# Fitting an antibody to thioredoxin

How can one antibody surface suit both charged groups that favor water and nonpolar groups that avoid it? This site on an Actinomycetaceae thioredoxin poses that problem, with acidic loops and a tryptophan beside helices rich in alanine and other hydrophobic residues.

Target sequence: MATLEITTENLQDTIEKNDIVFLDFWADWCPPCRAFGPVFEAASREHPEMVFGKVDTESQPALAAAFKITSIPTLVAFRGGKQVFAQPGALNAQGLGRVIAEVAQ

Starting antibody Fv: VH: EVQLVESGGGLVQPGGSLKLSCAASGFTFSRYAVHWVRQASGKGLEWVGRIDNKYKGGATAYAASMRGRLTISRDDSKNTAFLQMNSLKSDDTAMYYCVINKKVAFDQWGQGTLVTVSS VL: DIVMTQSPLSLSVTPGEPASISCRSSQSLLLVLGFSLLEWYLQKPGQSPQPLIYLQSNRFSGVPDRFSGSGSGTDFTLKIIRVEAEDAGTYYCMQSLQQPATFGQGTRLEIK

Backbone model:
Amino acid sequence: MATLEITTENLQDTIEKNDIVFLDFWADWCPPCRAFGPVFEAASREHPEMVFGKVDTESQPALAAAFKITSIPTLVAFRGGKQVFAQPGALNAQGLGRVIAEVAQ
Amino acid sequence: EVQLVESGGGLVQPGGSLKLSCAASGFTFSRYAVHWVRQASGKGLEWVGRIDNKYKGGATAYAASMRGRLTISRDDSKNTAFLQMNSLKSDDTAMYYCVINKKVAFDQWGQGTLVTVSS
Amino acid sequence: DIVMTQSPLSLSVTPGEPASISCRSSQSLLLVLGFSLLEWYLQKPGQSPQPLIYLQSNRFSGVPDRFSGSGSGTDFTLKIIRVEAEDAGTYYCMQSLQQPATFGQGTRLEIK
């Protein structure tokens, strides 16, 4: 499935109704975010059983504050409704694949 | 220093028009949405609308009570946002603030510019 | 629209005494991770509003620790443990969980 836009209105349902959810905190003005975006989107198509959500920190400052996001991009993962991963920095496809495998085990 | 300075307020007759400006400095203006909030004399605060940053194509949103009478725009090359008000009514008399949400809350407010709609 | 209701709308407090302001929302403001998206602002006489509290209980930078926010869901409280003369003004709660953002009616705090 393609990536999902995450807002204050749908985040709670998303993490409650899906076993594994990844969140990419990003902004348009952020060059590393633009480099990571295609990697994240490709992973979403490879893992249709998981949710890949994008959180635009410019339109969702409350979510950025709640997750204490201090740099972007930041990748966050939920499993079973609980946060199990958070790491700042862009990943390449191999690095993201390792994180996905770890969260899924 | 982050600054927001509103200007363009004044006295206008009912049915008239007025264009407010919000000049910004001290930060990268093009990254942020700009909100307008108003306050009638001796009354509470009311959100009137916003314009998103250029990366979202400058999409706008307006309070339902204001739809059709306001247009918010921005010129990022001049670090300025605008509020065009048309068909003004006496109950539009208020202090108008431009506001930015950089991190949390509405954390940067201008000093306001007064609009008075009176015969 | 989410309606925000404050009480009292006015109170008068002797310096050094506590003050408490209530805010109720017509819908839950609960966000993820146990936070509620409720903010408090102070507008001192003749000034623009300034932020005090975000995410229900976090003080904005530079806000004295005599201010505290509490509550969850639909019921919220701002407390000042020892009111000072500089605390005079009108206090507003606000939600931005759902567009349009909406404010409470304001609570005017006077110092005796």

All structures and binding effects here are model predictions, and experiments might show something different. Antibody residues are marked VH or VL, and unmarked residues belong to thioredoxin. Numbering is sequential along each chain. Each mutant is made from, and compared with, the current lead.

## VH Lys56→Ser

VH Lys56, in CDR-H2, forms a salt bridge with Asp56. What happens with a short, neutral serine?

Prediction: Computed binding goes down. The mutant cannot be placed reliably, so loss of the charge pair is only a likely explanation.

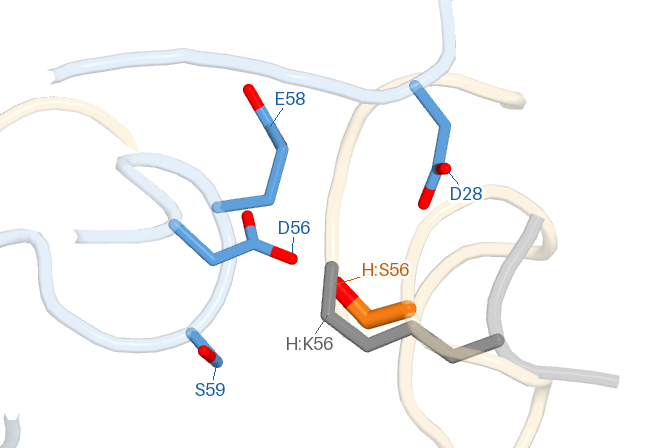
VH Lys56→Ser overlaid on the earlier pose, with the old side chain gray, the new orange, and target Asp28, Asp56, Glu58 and Ser59 blue. The close-ups each come from a single predicted structure, whose polar contacts are dashed; the description keeps to bonds found in a majority of the models.

## VH Ala105→Pro

VH Ala105, in CDR-H3, makes no consistent target contact. Does a proline here matter?

Prediction: The replacement is predicted to be helpful, and this mutant becomes the current lead. Proline rests against Ala62, VH Lys56 gains a salt bridge to Asp28, and VL Val32 gains a backbone hydrogen bond with Gln12. The ring may both fill a gap and stiffen the loop.

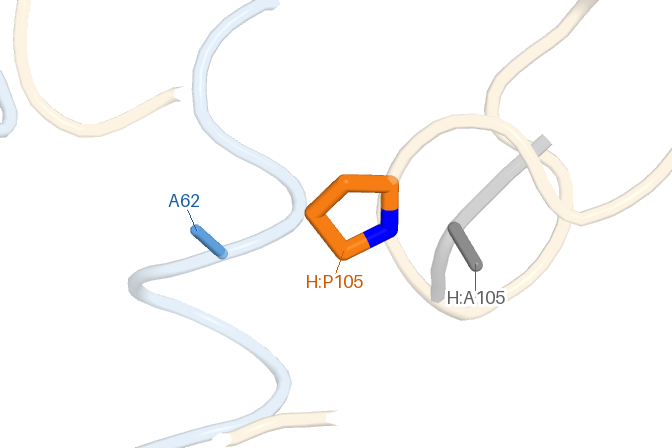
VH Ala105→Pro beside Ala62.

## VH Tyr55→Ala

VH Tyr55, in CDR-H2, lies against Asp28 and Trp29. What follows from removing its ring?

Prediction: This is predicted to weaken binding. Alanine reaches only Asp28, VH Lys56 trades Asp28 for Glu5, and CDR-L1 loses contact with Leu11 and Leu63. The ring probably steadies the interface by covering the tryptophan.

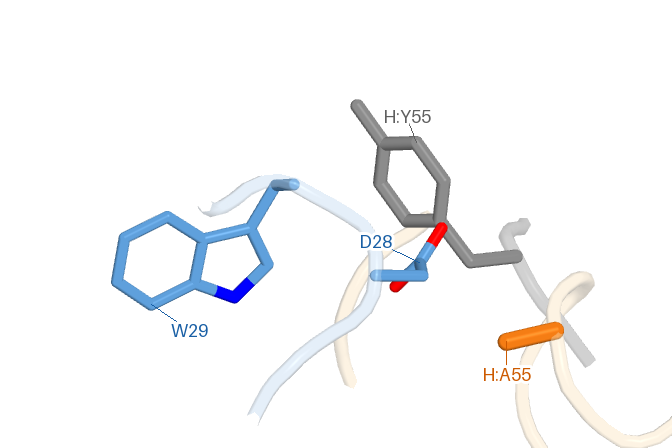
VH Tyr55→Ala with Asp28 and Trp29.

## VH Asn53→Ser and VL Val32→Ile

VH Asn53 grazes Glu58, while VL Val32, in CDR-L1, contacts Leu11, Gln12, Ile15 and Phe67. What if the first shrinks and the second grows?

Prediction: The pair is predicted to be harmless but no advance, so the current lead stays. Serine hydrogen-bonds to Glu58, but that acid now lies near the like-charged VH Asp52. Isoleucine loses Phe67 and the Gln12 hydrogen bond, and bonds to Asp28 and Glu9 disappear elsewhere. Gains and losses may cancel.

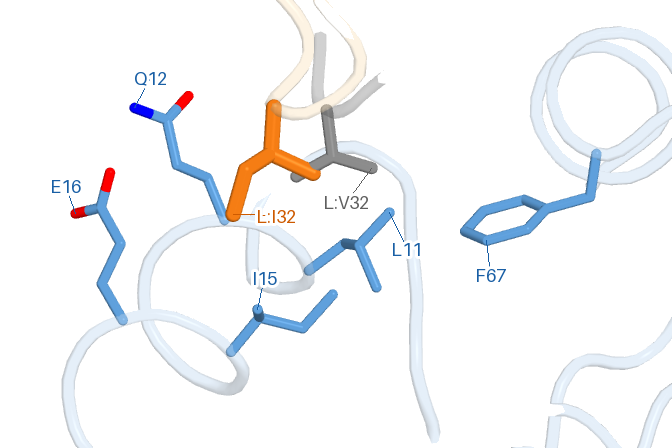
VL Val32→Ile among Leu11, Gln12, Ile15 and Phe67.

## VH Arg31→Lys and VH Tyr55→Glu

VH Arg31, in CDR-H1, touches Trp29, and VH Tyr55 touches both Trp29 and Asp28. How do lysine and glutamate compare?

Prediction: Computed binding goes down sharply, and no dependable binding geometry emerges. Exchanging a ring for an acid beside Asp28 is a plausible cause, though lysine may contribute.

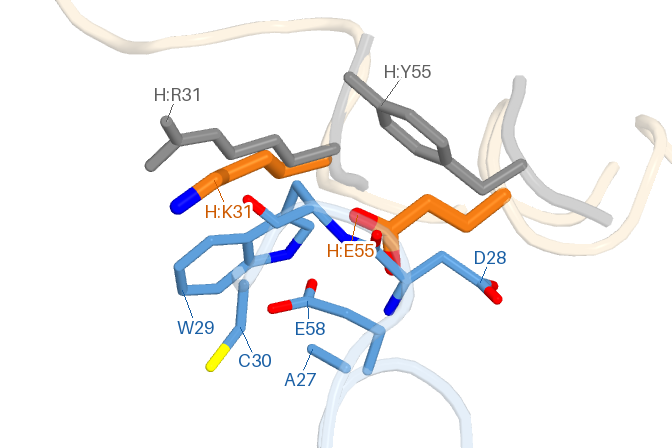
VH Arg31→Lys and VH Tyr55→Glu overlaid on the earlier pose near Asp28, Trp29 and Glu58.

## VH Tyr55→Gln and VL Leu97→Met

VH Tyr55 covers Asp28 and Trp29, while VL Leu97, in CDR-L3, meets Thr8 through packing and a backbone hydrogen bond. What do two flexible, neutral replacements do?

Prediction: They are predicted to be harmful. Glutamine keeps only Asp28, methionine keeps only the backbone bond, and the VH Lys56 bridge to Asp28 breaks. Lost packing at either position could be responsible.

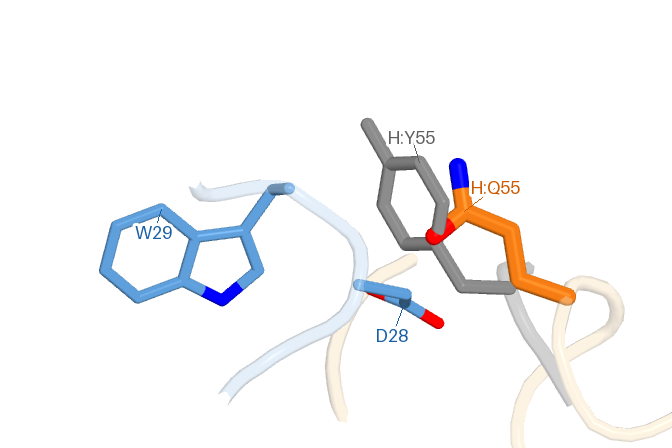
VH Tyr55→Gln near Asp28 and Trp29.

## VH Asn101→Asp and VL Gln99→Asn

VH Asn101, in CDR-H3, rests on Pro61, and VL Gln99, in CDR-L3, has a backbone hydrogen bond with Glu9. Do such close substitutes register?

Prediction: Computed binding goes down. Both contacts survive, so they do not explain the result. Added negative charge may be unwelcome on this acidic site.

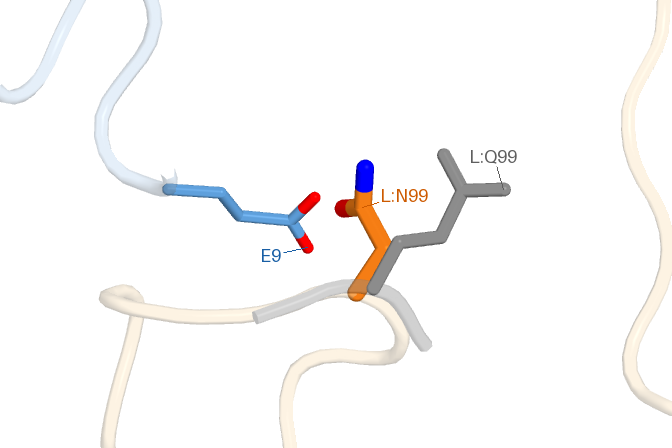
VL Gln99→Asn beside Glu9.

## VH Arg31→Tyr

VH Arg31 lies against Trp29. How does an aromatic ring fare in its place?

Prediction: Computed binding is essentially unchanged, and the current lead keeps arginine. Tyrosine also meets Trp29, suggesting that either side chain supplies enough surface. Elsewhere, VL Leu33 gains Phe78 and VL Leu31 loses Leu63.

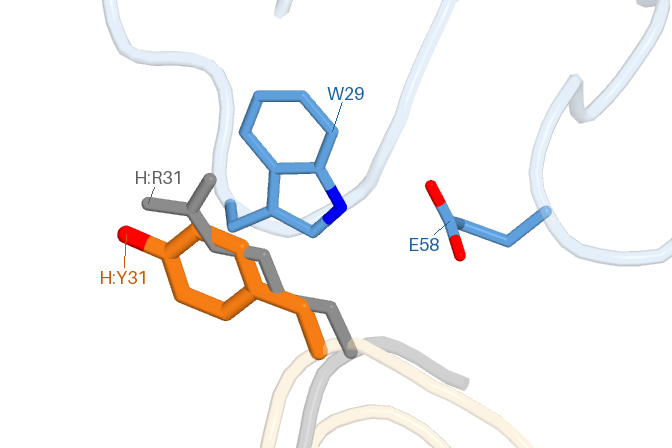
VH Arg31→Tyr with Trp29 and Glu58.

## VH Asp52→Met and VH Asn53→Ser

In CDR-H2, VH Asp52 has no stable target contact, and VH Asn53 only brushes Glu58. What do methionine and serine do together?

Prediction: They are predicted to strengthen binding greatly, and both enter the current lead. Methionine lies along Glu58 and Ser59, while serine makes backbone and side-chain hydrogen bonds with Glu58. VH Val104 gains Ala65 and VL Leu33 gains Phe78, although the Glu9 bond is lost.

Serine makes the same bonds in the earlier mutant that keeps VH Asp52, without net benefit. Removing that acid plausibly lets the loop engage Glu58 without repulsion, but neither replacement is tested alone here.

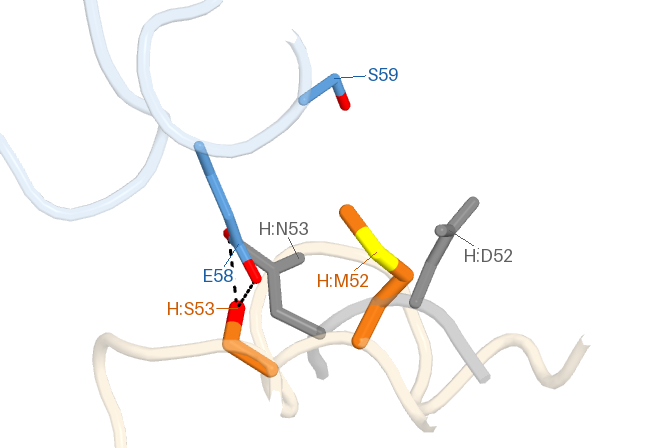
VH Asp52→Met and VH Asn53→Ser beside Glu58 and Ser59.

## VH Ser53→Gln and VL Gln98→Arg

VH Ser53 hydrogen-bonds to Glu58, and VL Gln98, in CDR-L3, skims Glu9. What happens when both lengthen?

Prediction: The pair is predicted to be very harmful. Arginine still hardly reaches Glu9, and glutamine bonds only to the Glu58 backbone. VH Met52 loses its packing, and VH Tyr55 shifts from Trp29 to Asp56, suggesting that the longer glutamine displaces CDR-H2.

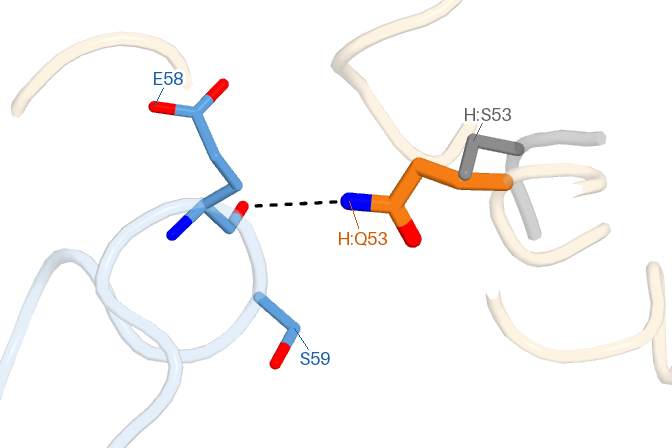
VH Ser53→Gln near Glu58 and Ser59, with the earlier binder overlaid on the new pose.

## VH Met52→Asp and VH Pro105→Ala

VH Met52 contacts Glu58 and Ser59, and VH Pro105 contacts Ala62. What if both revert while VH Ser53 stays?

Prediction: Computed binding goes down steeply, and the mutant's placement is uncertain. Serine alone appears insufficient, probably needing the methionine, the proline or both.

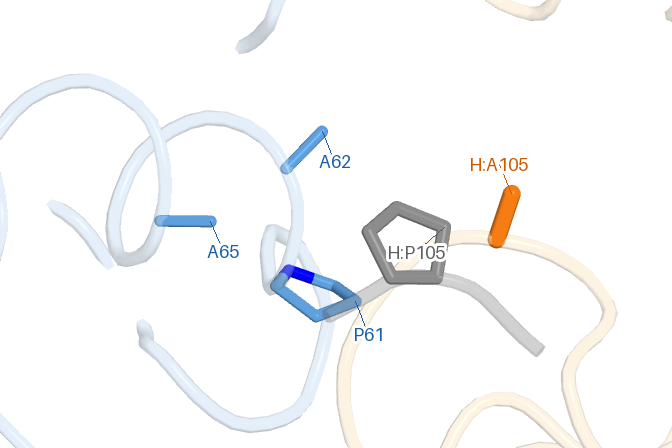
VH Pro105→Ala with Pro61, Ala62 and Ala65.

## VH Val104→Ser and VL Leu55→Ile

VH Val104, in CDR-H3, touches Ala65, while VL Leu55, in CDR-L2, covers Ala65 and Ala66. How does this helix receive a small polar residue and a shifted branch?

Prediction: Computed binding goes up, and both replacements join the current lead. Serine scarcely meets Ala65, and isoleucine retains both alanines. VL Phe35 gains Phe67 and VL Asn58 hydrogen-bonds to Lys68, while VL Leu31 loses Leu63. Together, the replacements may let VL settle better against the end of the helix.

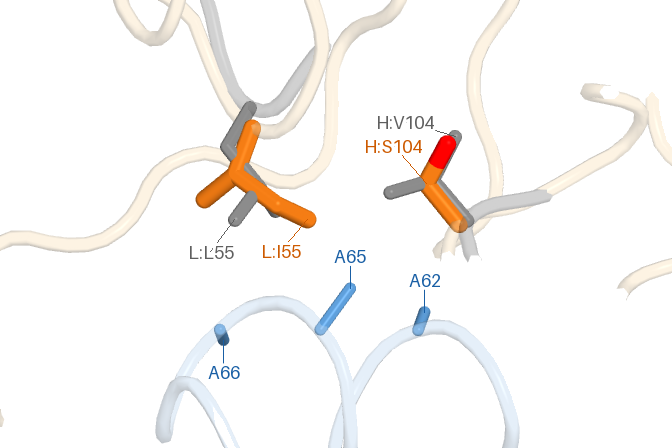
VH Val104→Ser and VL Leu55→Ile near Ala62, Ala65 and Ala66.

## VH Pro105→Phe

VH Pro105 sits against Ala62. What does a larger, aromatic ring do?

Prediction: It is predicted to weaken binding severely. Phenylalanine meets Pro61 instead, and VL Phe35 loses Phe67. The space probably suits a compact ring, and proline's backbone restraint may also matter.

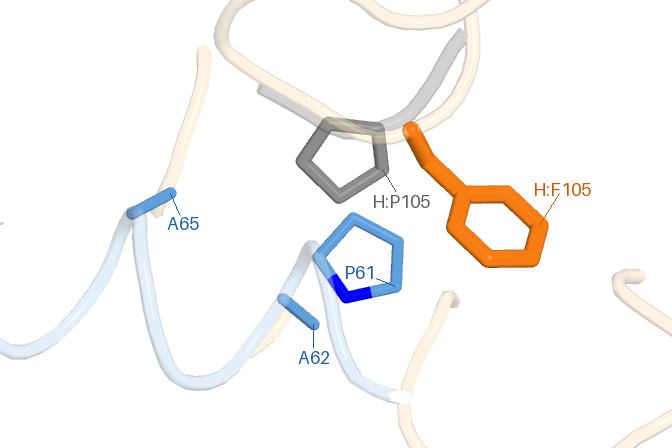
VH Pro105→Phe beside Pro61, Ala62 and Ala65.

## VH Arg31→Tyr and VL Ile55→Leu

VH Arg31 contacts Trp29, and VL Ile55 spans Ala65 and Ala66. What comes of combining tyrosine with the original leucine?

Prediction: The combination is predicted to be harmful. Those contacts persist, but VL Phe35 loses Phe67 and VL Asn58 loses Lys68. Since tyrosine alone is neutral in an earlier lead, the branching at VL position 55 is the likelier cause.

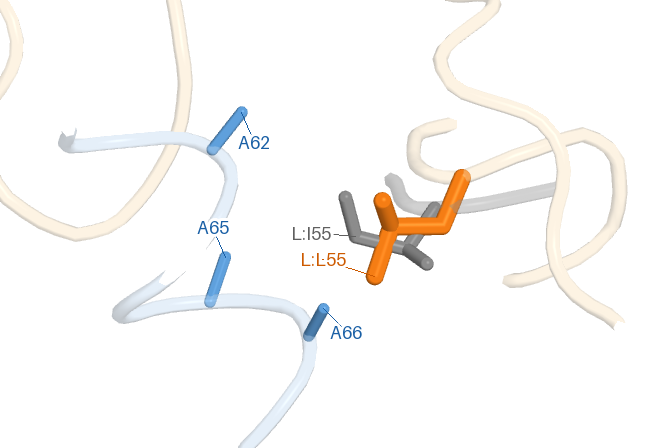
VL Ile55→Leu with Ala62, Ala65 and Ala66.

## VH Arg31→Gly

VH Arg31 leans on Trp29. What happens with no side chain at all?

Prediction: Computed binding goes down. Glycine only grazes Trp29 and Glu58. The lost packing, perhaps with added loop flexibility, seems to outweigh a new salt bridge from VH Lys56 to Glu58.

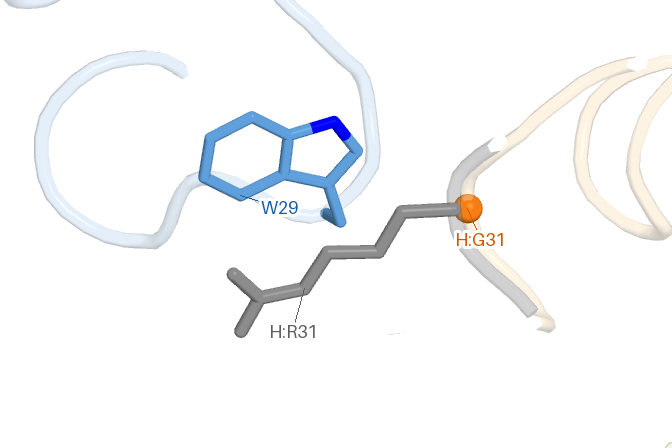
VH Arg31→Gly beside Trp29.

## VH Ala33→Arg and VL Leu33→Ile

VH Ala33, in CDR-H1, lightly touches Glu58, while VL Leu33, in CDR-L1, contacts Phe67 and Phe78. How do a long cation and a leucine isomer fare?

Prediction: They are predicted to weaken binding greatly. Arginine hydrogen-bonds to the backbone of Glu58 and Ser59 and presses against Ser59 and Pro61. Isoleucine keeps both phenylalanines, but VL Phe35 loses Phe67. The contacts do not readily explain so large a drop, though confining arginine without a salt bridge may be costly.

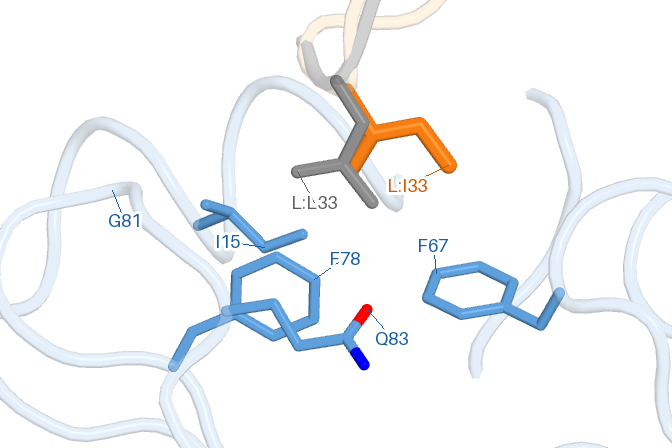
VL Leu33→Ile among Ile15, Phe67 and Phe78.

## What does this target want?

The best design overall combines VH Asp52→Met, VH Asn53→Ser, VH Val104→Ser, VH Ala105→Pro and VL Leu55→Ile. Its interface is modelled with confidence, and its predicted binding is far stronger than the starting antibody's.

Its sequence: VH: EVQLVESGGGLVQPGGSLKLSCAASGFTFSRYAVHWVRQASGKGLEWVGRIMSKYKGGATAYAASMRGRLTISRDDSKNTAFLQMNSLKSDDTAMYYCVINKKSPFDQWGQGTLVTVSS VL: DIVMTQSPLSLSVTPGEPASISCRSSQSLLLVLGFSLLEWYLQKPGQSPQPLIYIQSNRFSGVPDRFSGSGSGTDFTLKIIRVEAEDAGTYYCMQSLQQPATFGQGTRLEIK

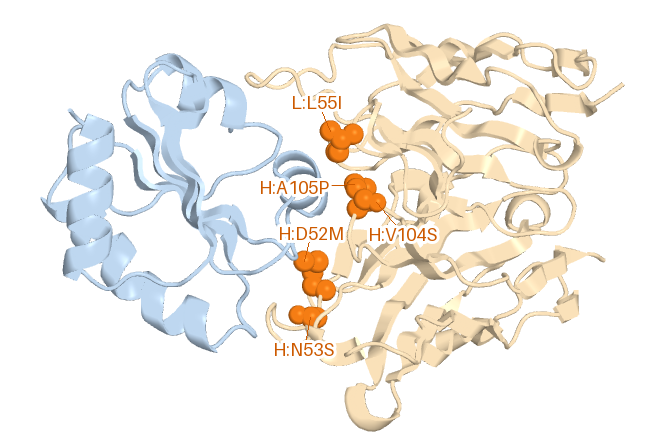
The whole complex, with thioredoxin pale blue, the antibody pale orange and the replaced side chains as orange spheres.

At the acidic loops, the predictions favor a positive VH Lys56 between Asp28 and Asp56, and an uncharged VH Met52 paired with a small, hydrogen-bonding VH Ser53 at Glu58. Around Trp29 they favor broad side chains: VH Tyr55, plus arginine or tyrosine at VH position 31.

Along the helices, they favor a close fit, with neutral VH Asn101 on Pro61, compact VH Pro105 on Ala62, and branched VL Ile55 on Ala65 and Ala66, accompanied by a small VH Ser104. Nonpolar VL Val32, VL Leu33 and VL Phe35 cover the patch around Ile15, Phe67 and Phe78, while VL Leu97 meets Thr8 and VL Asn58 bonds to Lys68.

The predictions argue against adding acids to the VH loops, uncovering Trp29, or putting bulky residues at VH position 105. Paired replacements suggest the same caution about size at VH positions 33 and 53.